Designing a nanobody against a CBS domain protein

A phenylalanine, set between a proline and a leucine in a loop, is the most distinctive residue of this site on the target, a CBS domain containing protein. The same loop carries acidic residues, and the neighbouring helices bring a mix of aliphatic and polar side chains.

The target sequence is: MSRYQYVRDIMAKPVLTTTPDTALNVALGTMLQKRIHRLPVVDSSNPNKVVGIVTERNLRLAADSPFLEESAQEVLEHLAKHKVGEIMRSSVTTVTEDASIVEAAKMMRVSNVGGVPVLDKQGQLVGIITRTDMIDHLIRVLEPLDEGQRE

The starting nanobody is: QVKLEESGGGLVQAGGSLRLSCAASERDFIPAFMAWFRQAPGAEREFVAVIKWLLGIAYYADSVKGRFTISRDNAKVTVYLQMNNLKREDTAVYFCAVRTGGRGARLSGDYDYWGQGTQVTVSS

Co-folded model of the target and the binder:
């Protein structure tokens, strides 16, 4: 319990990223292959500088057809013609790795976001913290209490 | 809850032009689709145009292709309908609609939030 006080204690690392010039189908493929739901977008010339965030929801919204008759191949072709920079959120909520888990949870709740890039003191990307990480942390805290009460 | 505010309706002569606007109340809101529908007196509400929000790709009913243009402003969460070469048959109440997710966008039942409507009247 006491070892889990800061964002760095529960955040995901290494963090997978993408760039504004990455095609949408490539970004979606990365999310599916790695079983992740968002990617920080980093500057093409500075891989430690966060310039945006893109989510699986945004990619699926970009893929959706209003007419249901589009084939899977047509959808993939449309995604391949467009870039992450066209749909990414450029106003990115971040936290520092030294922030408490509680502070990060409150920020996620207030900002209504499912994941937040984590920065070091120099503003460089060092991780990502998500709702799943918060839930896993909650389970870790509560599970010993339930096990102690079974008897 | 998203509130939609339409404007730009009015009276115009046949062959004329009119531009409708519809602003969503939420600044950081990202819909899947925003659309225009219309309803003439005694008729069912019919699809006019839809824009796939994130990519800005537009689709039109056959009756308005080449005359109407749907566009959007991401920062204002606002959709526009530029209506050119208006015909008497275009007379209707025009409704803005938002779909937050999923597939299908041709039917009024596919949409989650609706504006109050704005009257467009095309005189001969």
């Amino acid at each position: 319990m006491s070892r889990y006080q800061y964002v760095r204690d529960i955040m995901a690392k290494p963090v997978l990223t993408t760039t504004p010039d990455t095609a949408l189908n490539v970004a979606l493929g990365t999310m599916l292959q790695k079983r992740i739901h968002r990617l920080p977008v980093v500057d093409s010339s500075n891989p430690n500088k966060v310039v945006g965030i893109v989510t699986e929801r945004n990619l699926r919204l970009a893929a959706d057809s209003p007419f249901l008759e589009e084939s899977a191949q047509e959808v993939l072709e449309h995604l391949a013609k467009h870039k992450v920079g066209e749909i990414m959120r450029s106003s990115v909520t971040t936290v520092t790795e030294d922030a408490s888990i509680v502070e990060a949870a409150k920020m996620m709740r207030v900002s209504n976001v499912g994941g937040v890039p984590v920065l070091d003191k120099q503003g460089q990307l060092v991780g990502i913290i998500t709702r799943t990480d918060m839930i896993d942390h909650l389970i870790r805290v509560l599970e010993p209490l339930d096990e102690g009460q079974r008897e | 809850q998203v509130k939609l505010e339409e404007s730009g309706g009015g009276l115009v002569q046949a062959g004329g032009s009119l531009r409708l606007s519809c602003a969503a109340s939420e600044r950081d809101f990202i819909p899947a689709f925003m659309a225009w529908f219309r309803q003439a007196p005694g008729a069912e509400r019919e699809f006019v145009a839809v824009i796939k929000w994130l990519l800005g790709i537009a689709y039109y009913a056959d009756s308005v292709k080449g005359r109407f243009t749907i566009s959007r402003d991401n920062a204002k969460v606002t959709v526009y309908l530029q209506m050119n070469n208006l015909k008497r048959e275009d007379t209707a109440v025009y409704f803005c609609a938002v779909r937050t997710g999923g597939r299908g966008a041709r039917l009024s039942g596919d949409y989650d939030y609706w504006g109050q409507g704005t009257q467009v009247t095309v005189s001969s």

Residues are numbered sequentially along each chain, not by an antibody scheme. All structures and changes in binding described here are computed predictions, with nothing measured at the bench. Each mutant is made from the current lead, the best design up to that point.

The first replacement is G104L in the binder's CDR3, and for binding to the target it is predicted to be detrimental. Neither this mutant nor the starting design can be placed reliably on the target, so contacts cannot explain the result. The starting design stays.

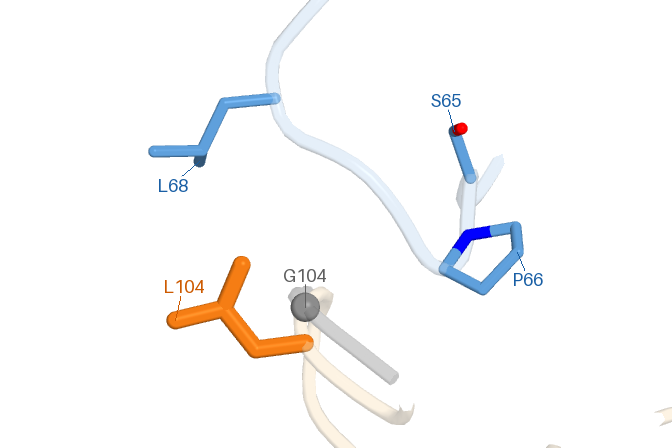
G104L near target S65, P66 and L68, with the old side chain in gray, the new one in orange and target residues in blue. Each close-up shows one of several predicted models, with close polar atoms joined by dashes; the text goes by what most predictions agree on, which may be fewer bonds.

With L54M in CDR2, predicted affinity increases relative to the current lead. The binder now has a well-defined placement, with M54 lying against the target's helical residues N58, L61, A62 and I87. Unbranched, flexible methionine may fit this largely hydrophobic patch better than leucine, though there is no reliable earlier pose for comparison. L54M is carried forward.

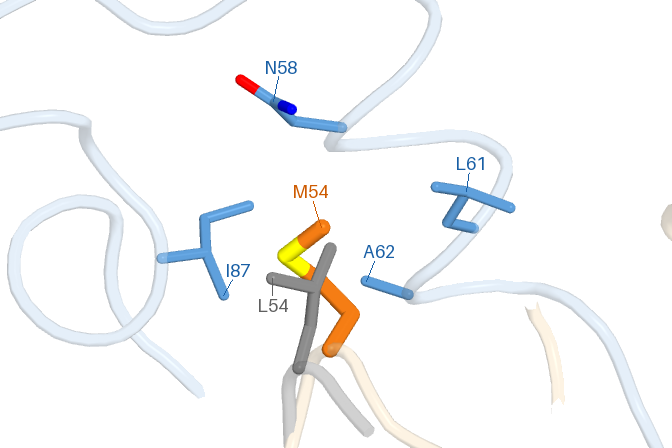
L54M with target N58, L61, A62 and I87.

R106F in CDR3 seems to enhance modelled affinity. The arginine has no consistent partner, whereas the phenylalanine rests on target P66 and F67. Binder L55 also gains contact with target I87, and binder R103 with target L68. Proline and phenylalanine rings make good surfaces for an aromatic side chain, which probably explains the gain. R106F joins L54M in the current lead.

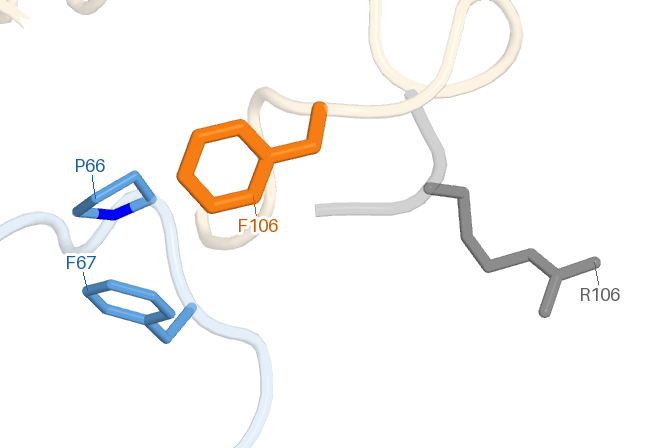
R106F with target P66 and F67, the old binder superimposed on the new pose.

Under G102R in CDR3, the interface is expected to become weaker. The glycine backbone hydrogen-bonds to target D64, which the arginine only grazes. Binder R99 gains a salt bridge to D64, but binder R103 leaves target L68, and binder G104 loses its main-chain hydrogen bond to target S65. A side chain here apparently disturbs the loop more than the new charge pair can repay. Glycine is retained.

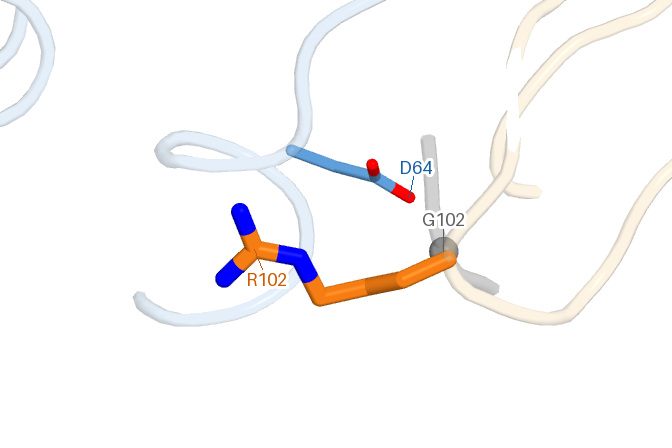
G102R beside target D64.

For predicted binding, L107G in CDR3 is about neutral. Neither leucine nor glycine makes a lasting contact with the target, so removing the side chain presumably costs the interface little. The current lead is unchanged.

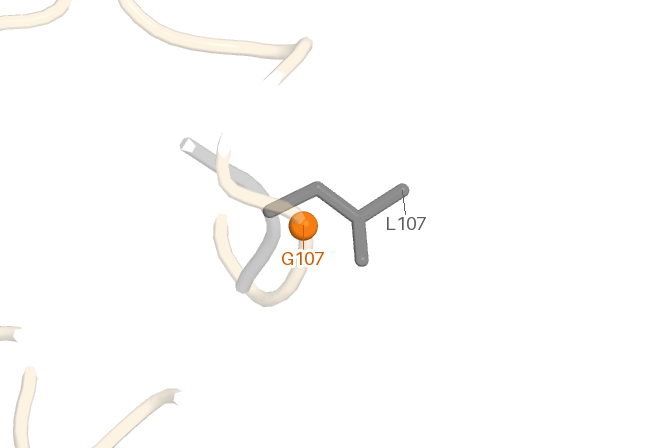
L107G, with no target residue near enough to draw.

The next mutant carries G102D, and its computed affinity falls far below that of the current lead. The backbone hydrogen bond to target D64 gives way to a carboxylate close to D64's own negative charge. As with arginine, the contacts from binder R103 to target L68 and from binder G104 to target S65 disappear. Repulsion probably compounds the disturbance of the loop, and the replacement is dropped.

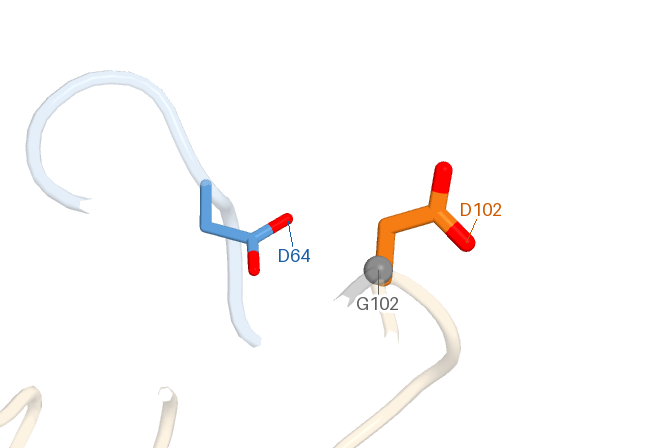
G102D beside target D64.

I30L in CDR1 seems to leave predicted affinity roughly intact. Both isomers touch target L61 and hydrogen-bond through their backbone to target R57, suggesting that the position of the branch matters little here. The current lead keeps isoleucine.

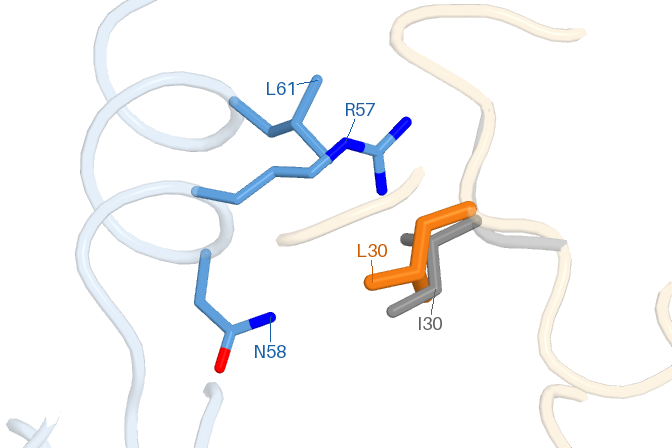
I30L with target R57, N58 and L61.

Under Y59E in CDR2, the modelled interface becomes much weaker. Tyrosine covers target P66 and F67, while glutamate keeps only the contact with F67. The likely cost is the loss of a broad ring, together with a charge placed against a nonpolar surface. Tyrosine stays.

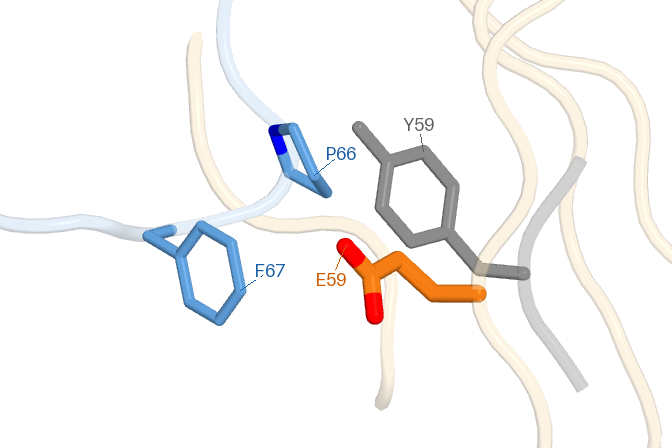
Y59E with target P66 and F67.

F106N in CDR3 is predicted to be detrimental to binding. Asparagine still touches target F67 and makes a main-chain hydrogen bond to P66, but the ring's packing against that proline is gone. Binder V50 picks up contact with P66, while binder G102, R103 and G104 lose their respective interactions with target D64, L68 and S65. The phenylalanine may therefore help seat this whole stretch of CDR3, and it is kept.

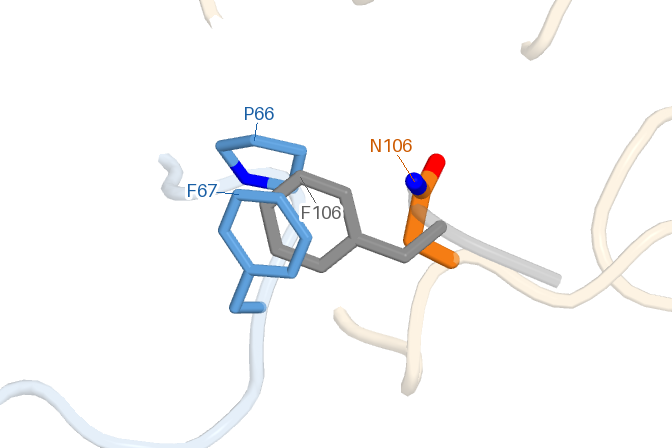
F106N with target P66 and F67, the old binder superimposed on the new pose.

With I57W in CDR2, computed affinity decreases relative to the current lead. Isoleucine only brushes target H78 and H82, whereas tryptophan lies against both, and the backbone of binder T100 gains a hydrogen bond to target R57. These added contacts do not explain the decline, a reminder that more contact need not mean a better design. The replacement is set aside.

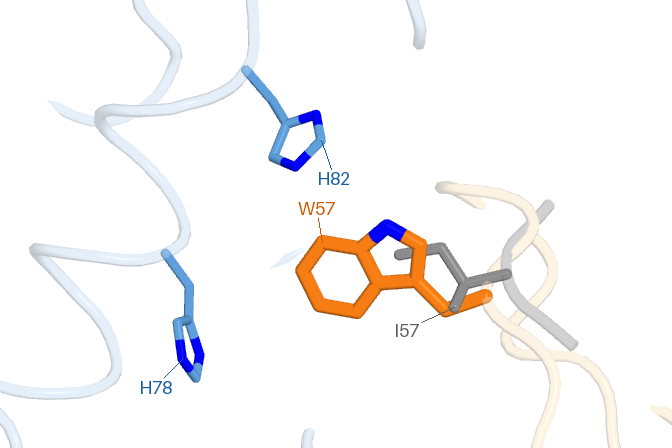
I57W with target H78 and H82.

G104D in CDR3 seems to diminish predicted affinity sharply. The aspartate reaches target L68, but the glycine's main-chain hydrogen bond to target S65 is lost. Such close pairing of backbones may depend on glycine's small size or conformational freedom. The current lead stands.

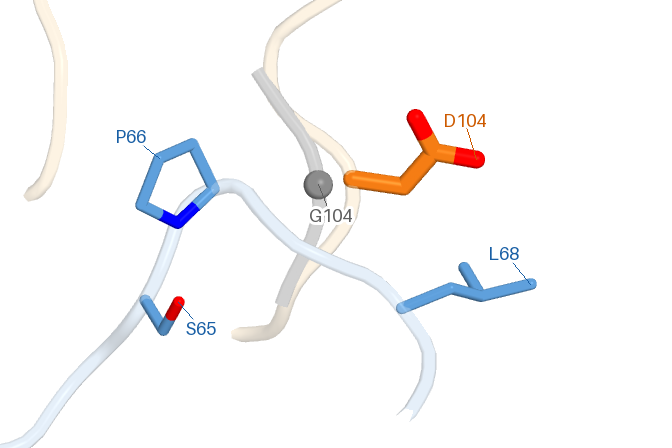
G104D with target S65, P66 and L68.

Under L55I/I57L in CDR2, the interface is expected to weaken. Binder L55 touches target A62, H78, H82 and I87, and isoleucine there keeps only A62 and H82. At binder position 57, leucine gives up the faint contact with the target histidines. Thinner coverage of the helical surface is a plausible cause, but the effects of the two replacements cannot be separated. Neither is kept.

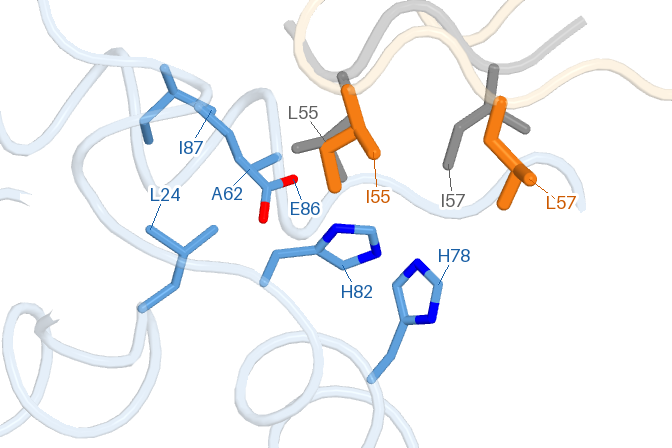
L55I/I57L with target L24, A62, H78, H82, E86 and I87.

G104L, now made on the lead carrying L54M/R106F, is predicted to be strongly detrimental to binding. Where the glycine pairs with the backbone of target S65, the leucine mutant has no dependable placement at all. Since a charged and a hydrophobic residue both fare badly here, the trouble is probably the presence of a side chain. Glycine remains.

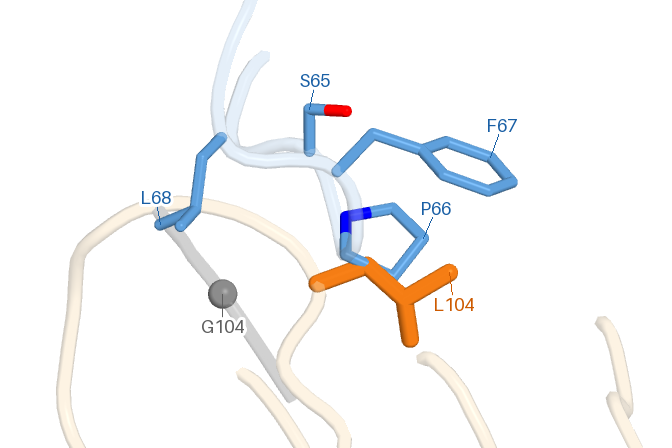
G104L with target S65, P66, F67 and L68, the mutant superimposed on the earlier design's pose.

With V50M/R99K, in CDR2 and CDR3 respectively, predicted affinity rises above that of the current lead. Methionine reaches target P66, where the shorter valine has no consistent contact. Neither arginine nor lysine at binder position 99 steadily engages the target. Meanwhile binder F33 loses contact with target S65, and binder L55 with target I87. Fuller enclosure of the proline is an attractive explanation, but neither replacement is tested alone, so the credit belongs to the pair. Both are carried forward.

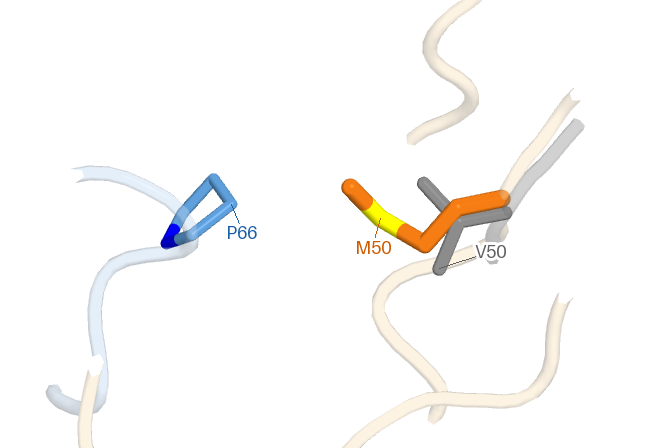
V50M beside target P66.

M54L/F106R, which restores the starting residues at both positions, seems to diminish modelled affinity greatly. Leucine keeps target N58, L61 and I87 but misses A62, and arginine keeps target F67 but misses P66. Binder I30 comes away from target L61, although binder L55 regains target I87. The loss cannot be apportioned, but it agrees with the separate gains from L54M and R106F. The current lead is retained.

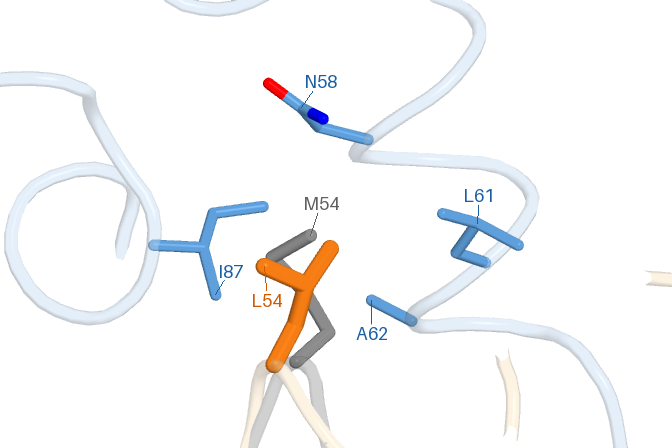
M54L with target N58, L61, A62 and I87.

Under G102N in CDR3, the interface is predicted to become much weaker. Asparagine merely skims target D64 and S65 and lacks the glycine's backbone hydrogen bond to D64, while binder F33 recovers its contact with S65. Positive, negative and neutral side chains all lose that bond, which suggests that the main constraint is space or backbone geometry. Glycine is kept.

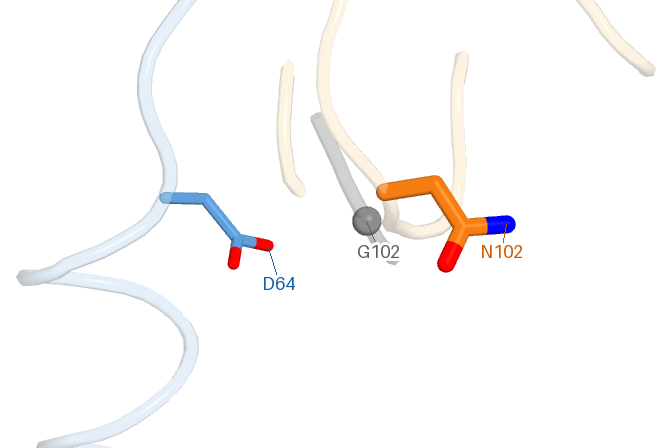
G102N beside target D64.

The best design overall carries V50M/L54M/R99K/R106F. It is predicted to bind far better than the starting nanobody, and its interface is modelled with confidence.

Its sequence is: QVKLEESGGGLVQAGGSLRLSCAASERDFIPAFMAWFRQAPGAEREFVAMIKWMLGIAYYADSVKGRFTISRDNAKVTVYLQMNNLKREDTAVYFCAVKTGGRGAFLSGDYDYWGQGTQVTVSS

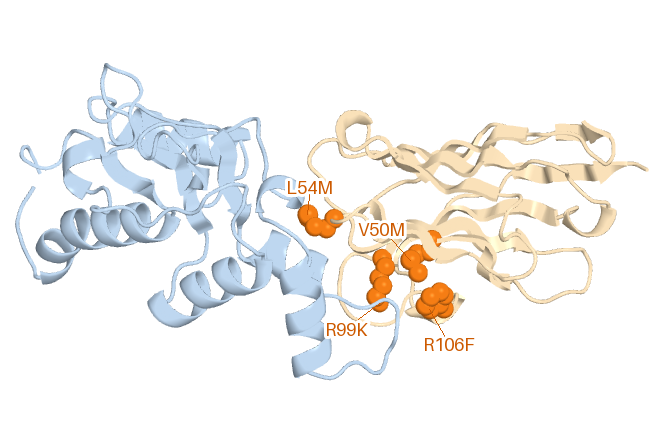
The whole final complex, with the target in pale blue, the binder in pale orange and the side chains that differ from the start as orange spheres.

The predictions favor a binder that surrounds the target's P66 and F67 with aromatic and other nonpolar side chains. Binder Y59 and F106 touch both residues, while F33, M50 and A105 close around the proline. M50 is supported only in company with K99. They also favor a CDR3 that hydrogen-bonds along the target loop, with binder G102 meeting D64, G104 meeting S65, A105 meeting P66, and R103 reaching the backbone of L68 and E70.

On the target's helices, the preference is for a flexible methionine at binder position 54, against N58, L61, A62 and I87, with binder L55 beside it. Binder K52, never varied, hydrogen-bonds to target H78 and the backbone of A62 and D64. Binder position 30 accepts isoleucine or leucine against target L61, and position 107 tolerates losing its side chain. The binder changes to avoid are side chains at 102 or 104, polar or charged residues in place of the rings at 59 and 106, tryptophan at 57, and the pair L55I/I57L.